# Remodelling a Three-Sided Acidic Face: Mutations in a Minibinder against a Dinitrogenase Cofactor Biosynthesis Domain

## The starting design and how it sits

The target is a dinitrogenase iron-molybdenum cofactor biosynthesis domain-containing protein from Actinomycetota, possibly one domain of a longer chain. The binder is a 74-residue helical minibinder.

Target sequence: MIIATPIDPEGRSAHSWGKAQWIGVADVRDGSVADWTVHEVRWDESHDAGTHGSHHARVVRFLKEQQIEAVVVDHVGDGMARTLHTMGIPTLQSSPGYAQASVLAALRGHHL

Starting binder sequence: SEEERKKKAIEEFFEITKGQGLSPETVEMFKDILEAWLDGLKEDALAFYNVVYAAATPDQQKVLERILELMERN

Here is the predicted structure of the unmutated complex.
Amino acid sequence: MIIATPIDPEGRSAHSWGKAQWIGVADVRDGSVADWTVHEVRWDESHDAGTHGSHHARVVRFLKEQQIEAVVVDHVGDGMARTLHTMGIPTLQSSPGYAQASVLAALRGHHL
Amino acid sequence: SEEERKKKAIEEFFEITKGQGLSPETVEMFKDILEAWLDGLKEDALAFYNVVYAAATPDQQKVLERILELMERN
């Protein structure tokens, strides 16, 4: 299962989806992270530059290209939450600490 | 000018969506697609269009097709 979650440079869970600098993408198999890739998306910059629509379109394209099946987040804005719902991508609650542990905990709690 | 063209395109967008029974949330999502296009993110805008179109009702799809025609003129 392919999971996206916002992270800081040390790989810890970050607060905001819509303003993330970095996204970690986990391929979770058999209750463990089989693959972990880090993407510098700089949504913090695109969120504040240009239009709201340009920012959302960049996020949508990333989700499609990375084949994301769920997101693990602390906070997501209403517009992005609706967009994720339209894409059929569930949002799960993150926990503080290392992002890979947060992803695994979210999946166990949600029964995905 | 580019700014005038974008302004006219957004005005036409609101004329297209007016009286179509769309929720404010749906109008905002459709507007996001047009904004991405007008900002030059054409591949991103089309990807977003396709996602929204696939989830839309037939009546909403007719509106989206008019928005796509507007995008293609701009």

The structures and the outcomes described here are all computed by a structure prediction model; no assay has measured any of them.

The binder uses its second and third helices and the loop between them. They cover a target surface made mostly of helical residues, from H52 to K64 and from R82 to M87, with T51 in a neighbouring loop. This surface is rich in basic side chains, and the binder meets it with many acidic ones.

On binder helix 2, E25 lies against target R82, and M29 rests on R82 and T86. D32 hydrogen-bonds to H52 and H56 and packs against G53. E35 sits on T51 and hydrogen-bonds to the backbone of G53, while D39 hydrogen-bonds to T51, through both its backbone and its side chain, and to S54. In the loop, L41 covers S54 and R58. On helix 3, E43 and D44 both form salt bridges with R61, F48 fills a patch made by H56, A57, V60 and T83, and V51 reaches K64 and M87.

## Trial 1: R66->K

R66 lies on binder helix 4 and has no steady contact with the target. The mutation to lysine keeps the positive charge. It is predicted to be neutral, and the parent sequence stays as it is. K66 also finds no steady partner on the target, which probably explains why the exchange matters so little.

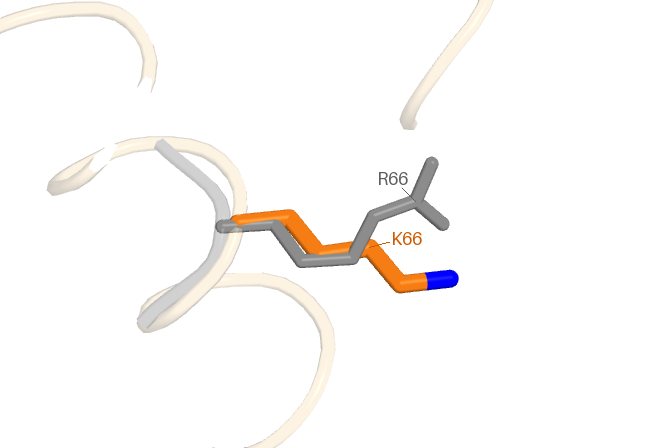
Close-up of R66->K, with the old side chain in gray and the new one in orange; no target residue is close enough to be drawn. Only one of the repeated predictions is pictured each time, with dashes for its possible hydrogen bonds; only those that persist from model to model count as bonds in the text.

## Trial 2: E35->T + V52->L

E35, on helix 2, packs against target T51 and hydrogen-bonds to the backbone of G53. V52, on helix 3, makes only a faint contact with T86. The two mutations shorten the first side chain and remove its charge, and slightly enlarge the second. Together they are predicted to be damaging, and the parent sequence is kept. T35 retains only glancing contacts with T51, G53 and S54, whereas L52 touches T86 as lightly as valine did. The lost hydrogen bond at position 35 is a plausible cause, though the pair was not separated.

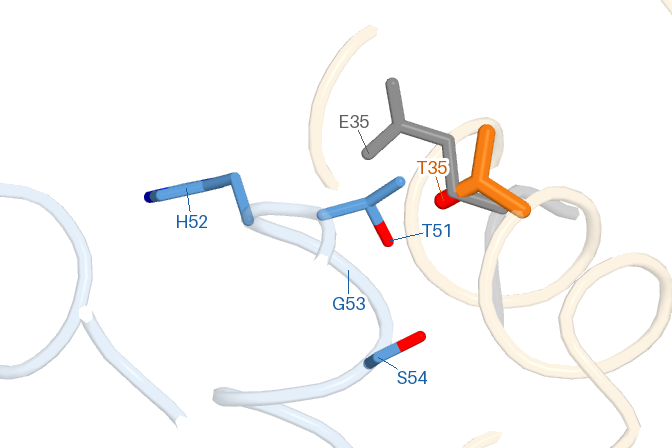
Close-up of E35->T, with target residues T51, H52, G53 and S54.

## Trial 3: A36->G

A36 faces the target from helix 2, lightly touching T51, G53, S54 and A57. Glycine removes its only side-chain carbon. Predicted affinity falls, and the parent sequence is unchanged. G36 still brushes T51, G53 and S54 but no longer reaches A57. The missing methyl group may leave a small gap here; glycine also tends to loosen helices, which could contribute.

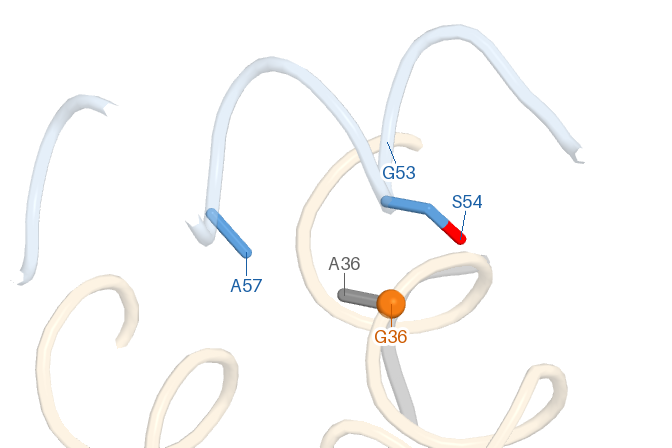
Close-up of A36->G, with target residues G53, S54 and A57.

## Trial 4: A36->L

The same alanine, with the same light contacts to T51, G53, S54 and A57, is now replaced by the much bulkier leucine. This mutation is predicted to be strongly damaging, so the parent sequence stands. The model no longer settles on a reliable placement of the binder, and no contacts can be read for L36. A likely reason is size: a position this close to the target may have no room for leucine.

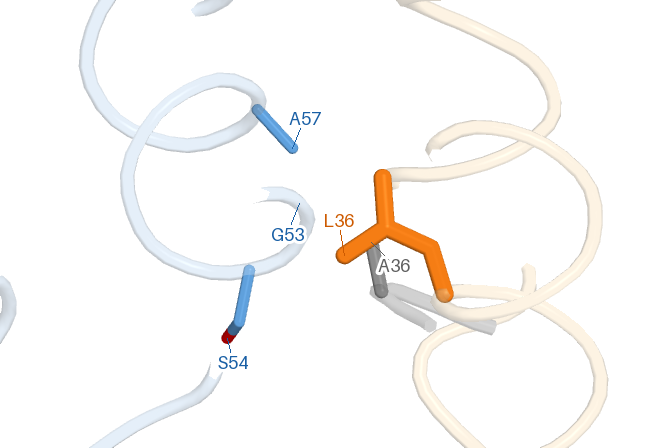
Close-up of A36->L, with target residues G53, S54 and A57.

## Trial 5: M29->T + A36->N

M29 rests on target R82 and T86 from helix 2, and A36 sits two turns further along, lightly touching T51, G53, S54 and A57. The pair puts a short polar residue at 29 and a larger polar one at 36. Predicted affinity falls steeply, and the parent sequence is retained. Neither T29 nor N36 can be assigned contacts, because the predicted pose is unreliable. The extra bulk of asparagine at 36 may be involved, but the two mutations cannot be told apart.

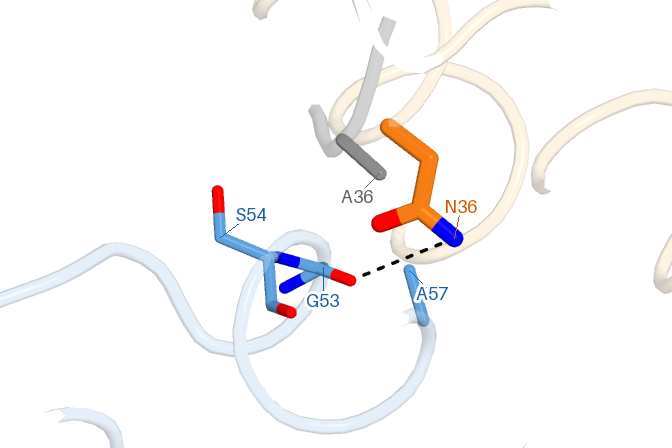
Close-up of A36->N, with target residues G53, S54 and A57.

## Trial 6: D32->G + F48->W

D32 hydrogen-bonds to target H52 and H56 and packs on G53. F48, on helix 3, packs on H56, A57, V60 and T83. Here the first loses its side chain and the second becomes a larger aromatic. The combination is predicted to be severely damaging, and the parent sequence remains. G32 only grazes G53 and S54, while W48 covers G53, H56, A57 and V60 but not T83. Elsewhere V51 gains T86 and M29 loses it. Glycine cannot replace the hydrogen bonds of aspartate, which probably costs something; the share due to tryptophan is unknown.

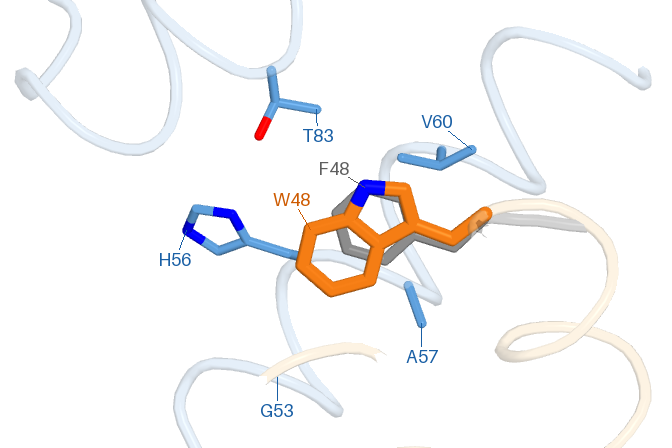
Close-up of F48->W, with target residues G53, H56, A57, V60 and T83.

## Trial 7: E25->D + A36->P

E25 packs on target R82 near the start of helix 2, and A36 lightly touches T51, G53, S54 and A57. Aspartate shortens the acid at 25, and proline enters the helix at 36. The pair is predicted to be strongly damaging, and the parent sequence does not change. No dependable pose emerges, so neither new residue has contacts to report. Proline commonly disrupts helices, which makes it the likelier culprit, although this pair cannot prove it.

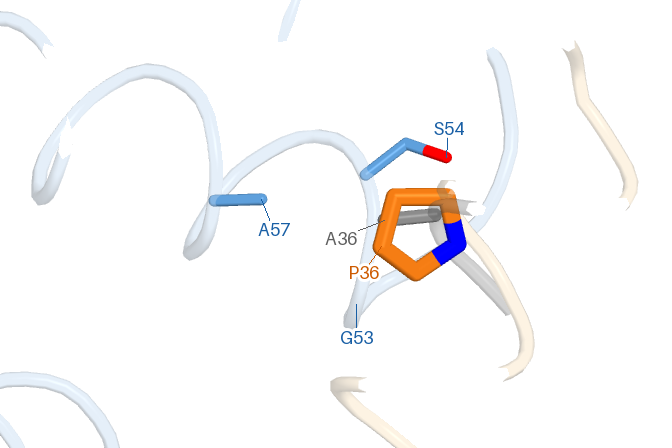
Close-up of A36->P, with target residues G53, S54 and A57.

## Trial 8: M29->Q

M29 packs on target R82 and T86. Glutamine is similar in length but polar. The mutation is predicted to be advantageous, and M29->Q is carried forward into a new parent sequence. Q29 hydrogen-bonds to T86 in place of the methionine's packing. Around it, D32 loses its hydrogen bond to H56 and F48 its contact with T83, so the gain comes despite some losses. A polar side chain probably suits a spot bordered by an arginine and a threonine better than an oily one.

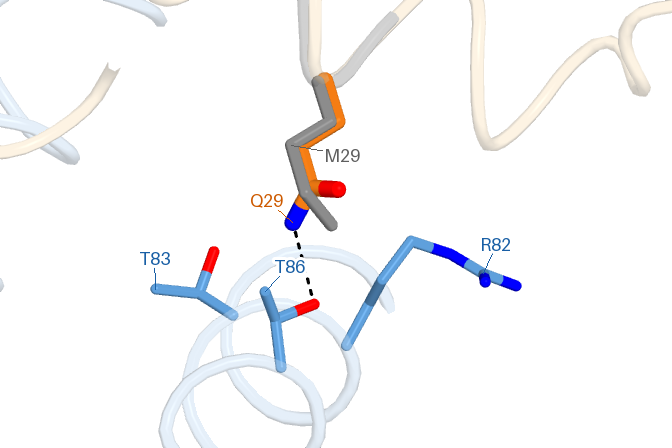
Close-up of M29->Q, with target residues R82, T83 and T86.

## Trial 9: D32->V + L41->Y

In the new parent sequence D32 hydrogen-bonds to target H52 and packs on H52 and G53. L41, in the loop, covers S54 and R58. Valine removes the charge at 32, and tyrosine brings a larger, partly polar ring to 41. Predicted affinity drops sharply, and the parent sequence is kept. The pose is not trustworthy enough to give contacts for either residue. Valine cannot form the side-chain hydrogen bond that aspartate makes, which may contribute, but L41->Y is equally open to blame.

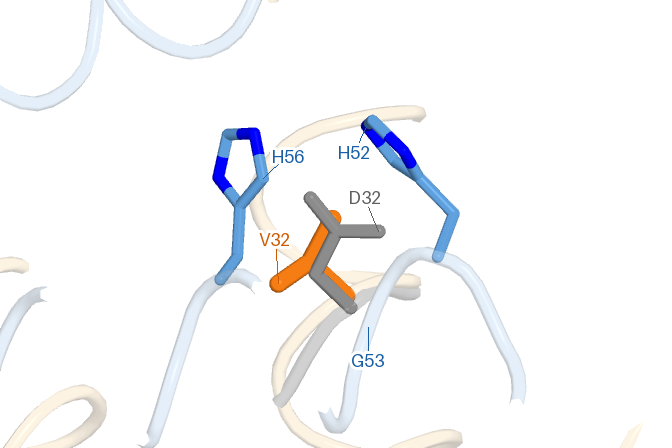
Close-up of D32->V, with target residues H52, G53 and H56.

## Trial 10: L41->R + F48->Q

L41 packs on target S54 and R58, and F48 packs on H56, A57 and V60. Both hydrophobic residues become polar, one of them positively charged. The double mutation is predicted to be strongly damaging; the parent sequence stands. No convincing pose is found, and no contacts can be listed. Losing two hydrophobic anchors at once is a reasonable explanation, and arginine at 41 would also bring a positive charge near R58.

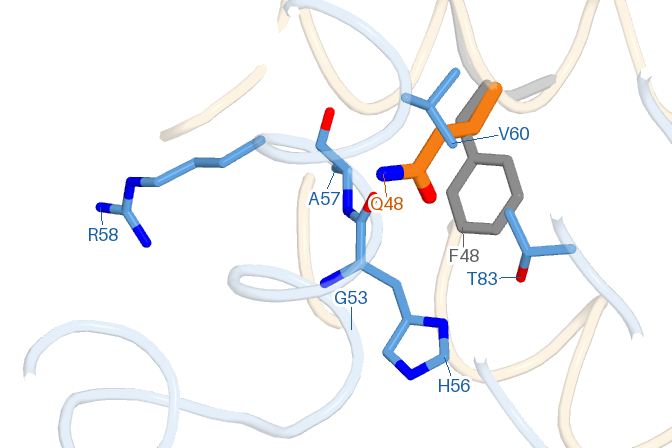
Close-up of F48->Q, with the variant laid onto the earlier design's pose and target residues G53, H56, A57, R58, V60 and T83.

## Trial 11: D32->H + A55->S

D32 hydrogen-bonds to target H52 and packs on H52 and G53, while A55, on helix 3, only skims T86. Histidine exchanges the acid for a ring, and serine adds a hydroxyl group at 55. The pair is predicted to be tolerated, with no real change, and the parent sequence stays. H32 packs on H52, G53 and H56, and S55 skims T86 as before. The wider packing of the ring may make up for the lost hydrogen bond.

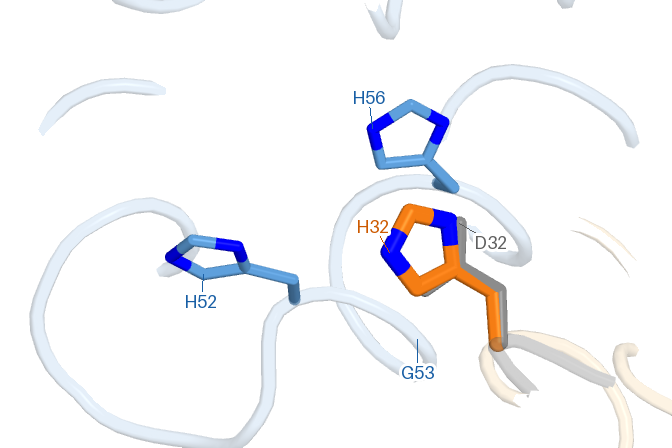
Close-up of D32->H, with target residues H52, G53 and H56.

## Trial 12: F48->Y

F48 packs on target H56, A57 and V60. Tyrosine keeps the ring and adds a hydroxyl group. Predicted affinity falls, and phenylalanine stays in the parent sequence. Yet Y48 holds all three contacts and adds both packing and a hydrogen bond with T83. The contacts therefore do not explain the loss; one possibility is the cost of burying a polar group in a mostly hydrophobic patch.

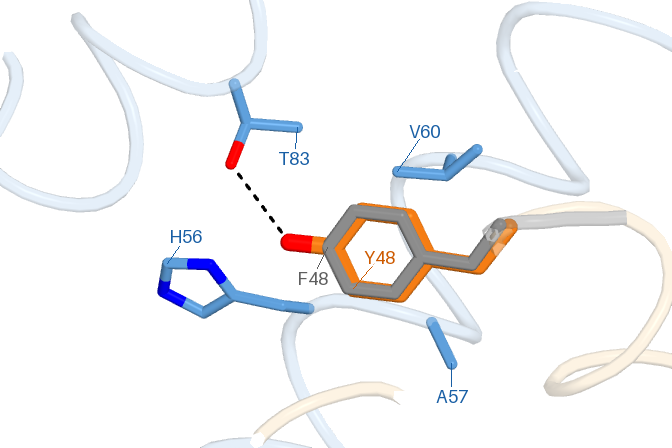
Close-up of F48->Y, with target residues H56, A57, V60 and T83.

## Trial 13: E25->Q + F48->V

E25 packs on target R82, and F48 on H56, A57 and V60. Glutamine removes the charge at 25, and valine leaves a much smaller side chain at 48. The pair is predicted to be strongly damaging, leaving the parent sequence as it was. Q25 still packs on R82, but V48 reaches only A57 and V60. D32 gains a hydrogen bond to H56, while V51 loses K64. Valine is probably too small to fill the space of the ring, though the lost charge at 25 may also count.

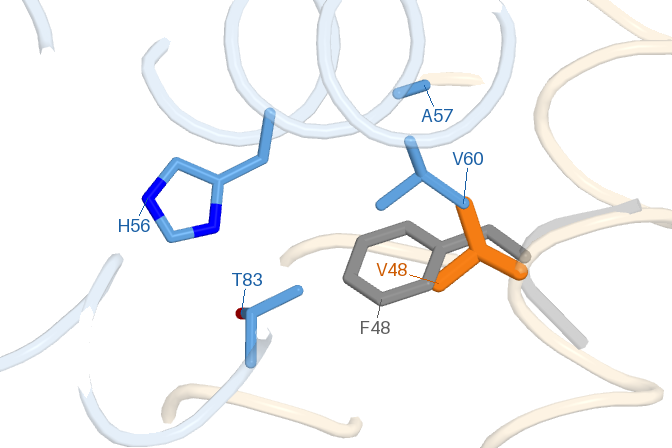
Close-up of F48->V, with target residues H56, A57, V60 and T83.

## Trial 14: E25->D + A36->P

This pair returns, now in the background carrying Q29. E25 still packs on target R82, and A36 still lightly touches T51, G53, S54 and A57. Predicted affinity again falls heavily, and the parent sequence is retained. Once more no reliable pose appears for D25 or P36. Q29 does not rescue the combination, which is consistent with proline disturbing the helix.

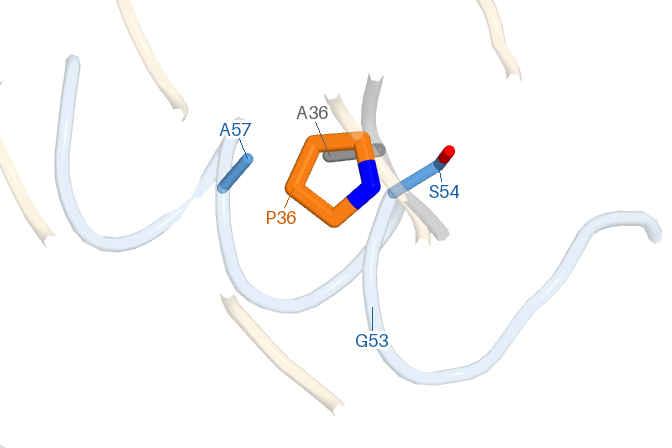
Close-up of A36->P in the Q29 background, with target residues G53, S54 and A57.

## Trial 15: T26->V + F48->M

T26, on helix 2, has no steady target contact, and F48 packs on H56, A57 and V60. Valine makes position 26 more hydrophobic, while methionine replaces the ring with a long, flexible chain. The pair is predicted to be neutral, and the parent sequence is not replaced. V26 stays free of the target, and M48 keeps all three contacts of phenylalanine. D32 shifts its hydrogen bond from H52 to H56 and packs on H56. Methionine is probably large and hydrophobic enough to fill this patch.

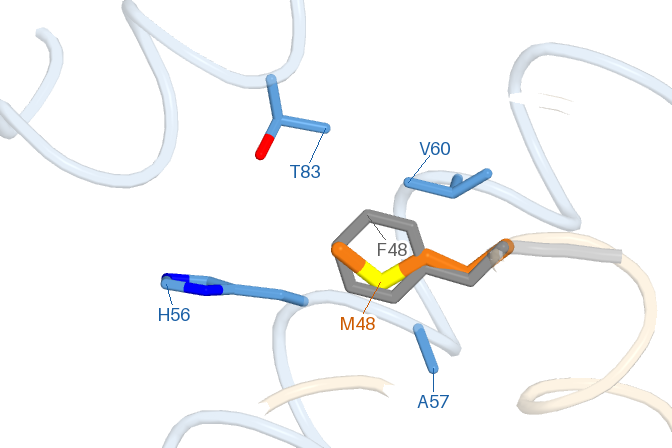
Close-up of F48->M, with target residues H56, A57, V60 and T83.

## Trial 16: E25->Y + D44->W

E25 packs on target R82. D44, on helix 3, packs on A57 and R61 and forms a salt bridge with R61. Both acids become large aromatics. The pair is predicted to be strongly damaging, and the parent sequence persists. Y25 still packs on R82, W44 covers A57, R58 and R61, and D32 gains a hydrogen bond to H56. Contact is thus not lost overall; removing two negative charges beside arginines may be what hurts.

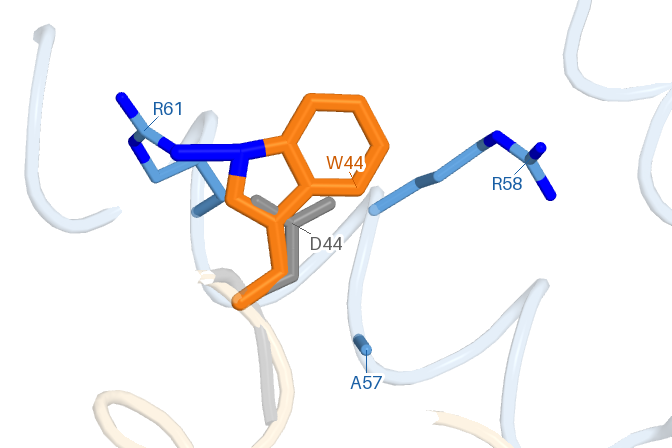
Close-up of D44->W, with target residues A57, R58 and R61.

## Trial 17: D32->Y + V51->L

D32 hydrogen-bonds to target H52 and packs on H52 and G53, and V51 packs on K64 and M87. Tyrosine brings a large ring to 32, and leucine lengthens the side chain at 51. Predicted affinity is essentially unchanged, so the parent sequence continues. Y32 packs on H52, G53 and H56, whereas L51 keeps only M87. F48 regains T83, but E43 loses its salt bridge with R61 and D44 its contact with A57. The ring's broader packing may offset these losses.

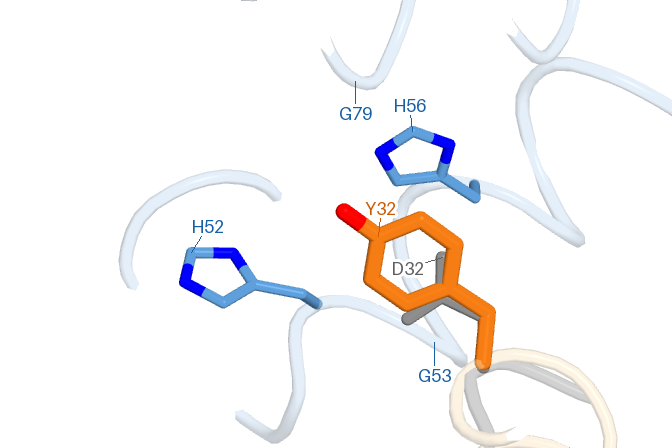
Close-up of D32->Y, with target residues H52, G53, H56 and G79.

## Trial 18: E43->D + D44->Q

E43 and D44 are neighbours on helix 3, and both form salt bridges with target R61; E43 also packs on it, and D44 packs on R61 and A57. Aspartate shortens the first acid, and glutamine makes the second neutral but longer. The pair is predicted to be advantageous, and both mutations enter the parent sequence. D43 now only grazes R61, while Q44 keeps its packing on A57 and R61. With both salt bridges gone, the contacts do not explain the gain, nor can it be assigned to either mutation.

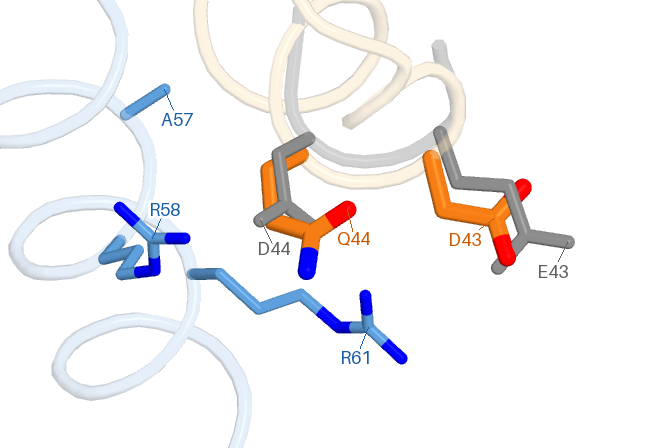
Close-up of E43->D + D44->Q, with target residues A57, R58 and R61.

## The final design

The last parent sequence is the best overall. It carries M29->Q, E43->D and D44->Q, and its predicted affinity is far above that of the starting design.

Final binder sequence: SEEERKKKAIEEFFEITKGQGLSPETVEQFKDILEAWLDGLKDQALAFYNVVYAAATPDQQKVLERILELMERN

Its interface is predicted with confidence. Q29 hydrogen-bonds to T86, D32 to H52, E35 to the backbone of G53, and D39 to T51 and S54. E28 now packs on H52 and forms a salt bridge with R82, beside E25. L41, Q44, F48 and V51 complete the contact along helix 3 and the loop before it.

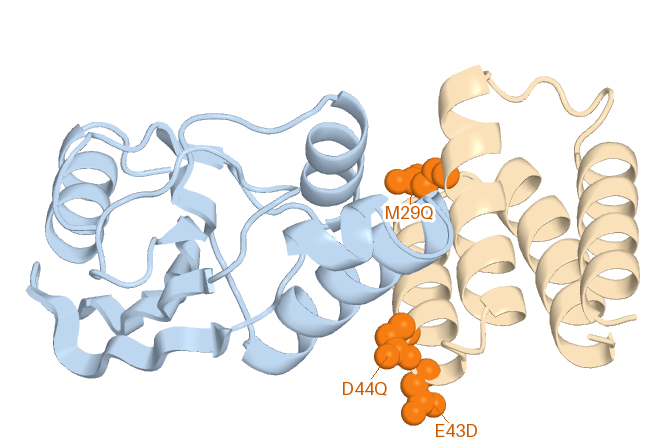
The whole final complex, with the target in pale blue, the binder in pale orange and the side chains that differ from the start as orange spheres.

## What this target wants from a binder

The predictions favor a large, purely hydrophobic side chain at position 48, against target H56, A57 and V60. Phenylalanine serves well and methionine appears tolerated; tyrosine alone is worse, and valine, glutamine and tryptophan appear only in pairs that fail. At position 36, close to G53 and S54, they favor alanine: glycine is worse, leucine much worse, and asparagine and proline occur only in strongly damaging pairs.

Position 29, beside R82 and T86, favors glutamine over methionine, the clearest single gain. Position 32, facing H52 and H56, seems to accept aspartate, histidine or tyrosine, while glycine and valine fall in failing pairs. An acid at 35 that can reach the backbone of G53 looks worth keeping, as does leucine at 41 over S54 and R58, though both rest on paired mutations.

Near the arginines the evidence is mixed. Every pair that replaces E25 beside R82 fails, but always with another suspect change. Around R61, aspartate at 43 with glutamine at 44 is favored over two salt bridges, so more charge is not automatically better, while tryptophan at 44 appears only in a failing pair. The predictions thus advise against bulk or proline at 36, and against polar or undersized residues at 48.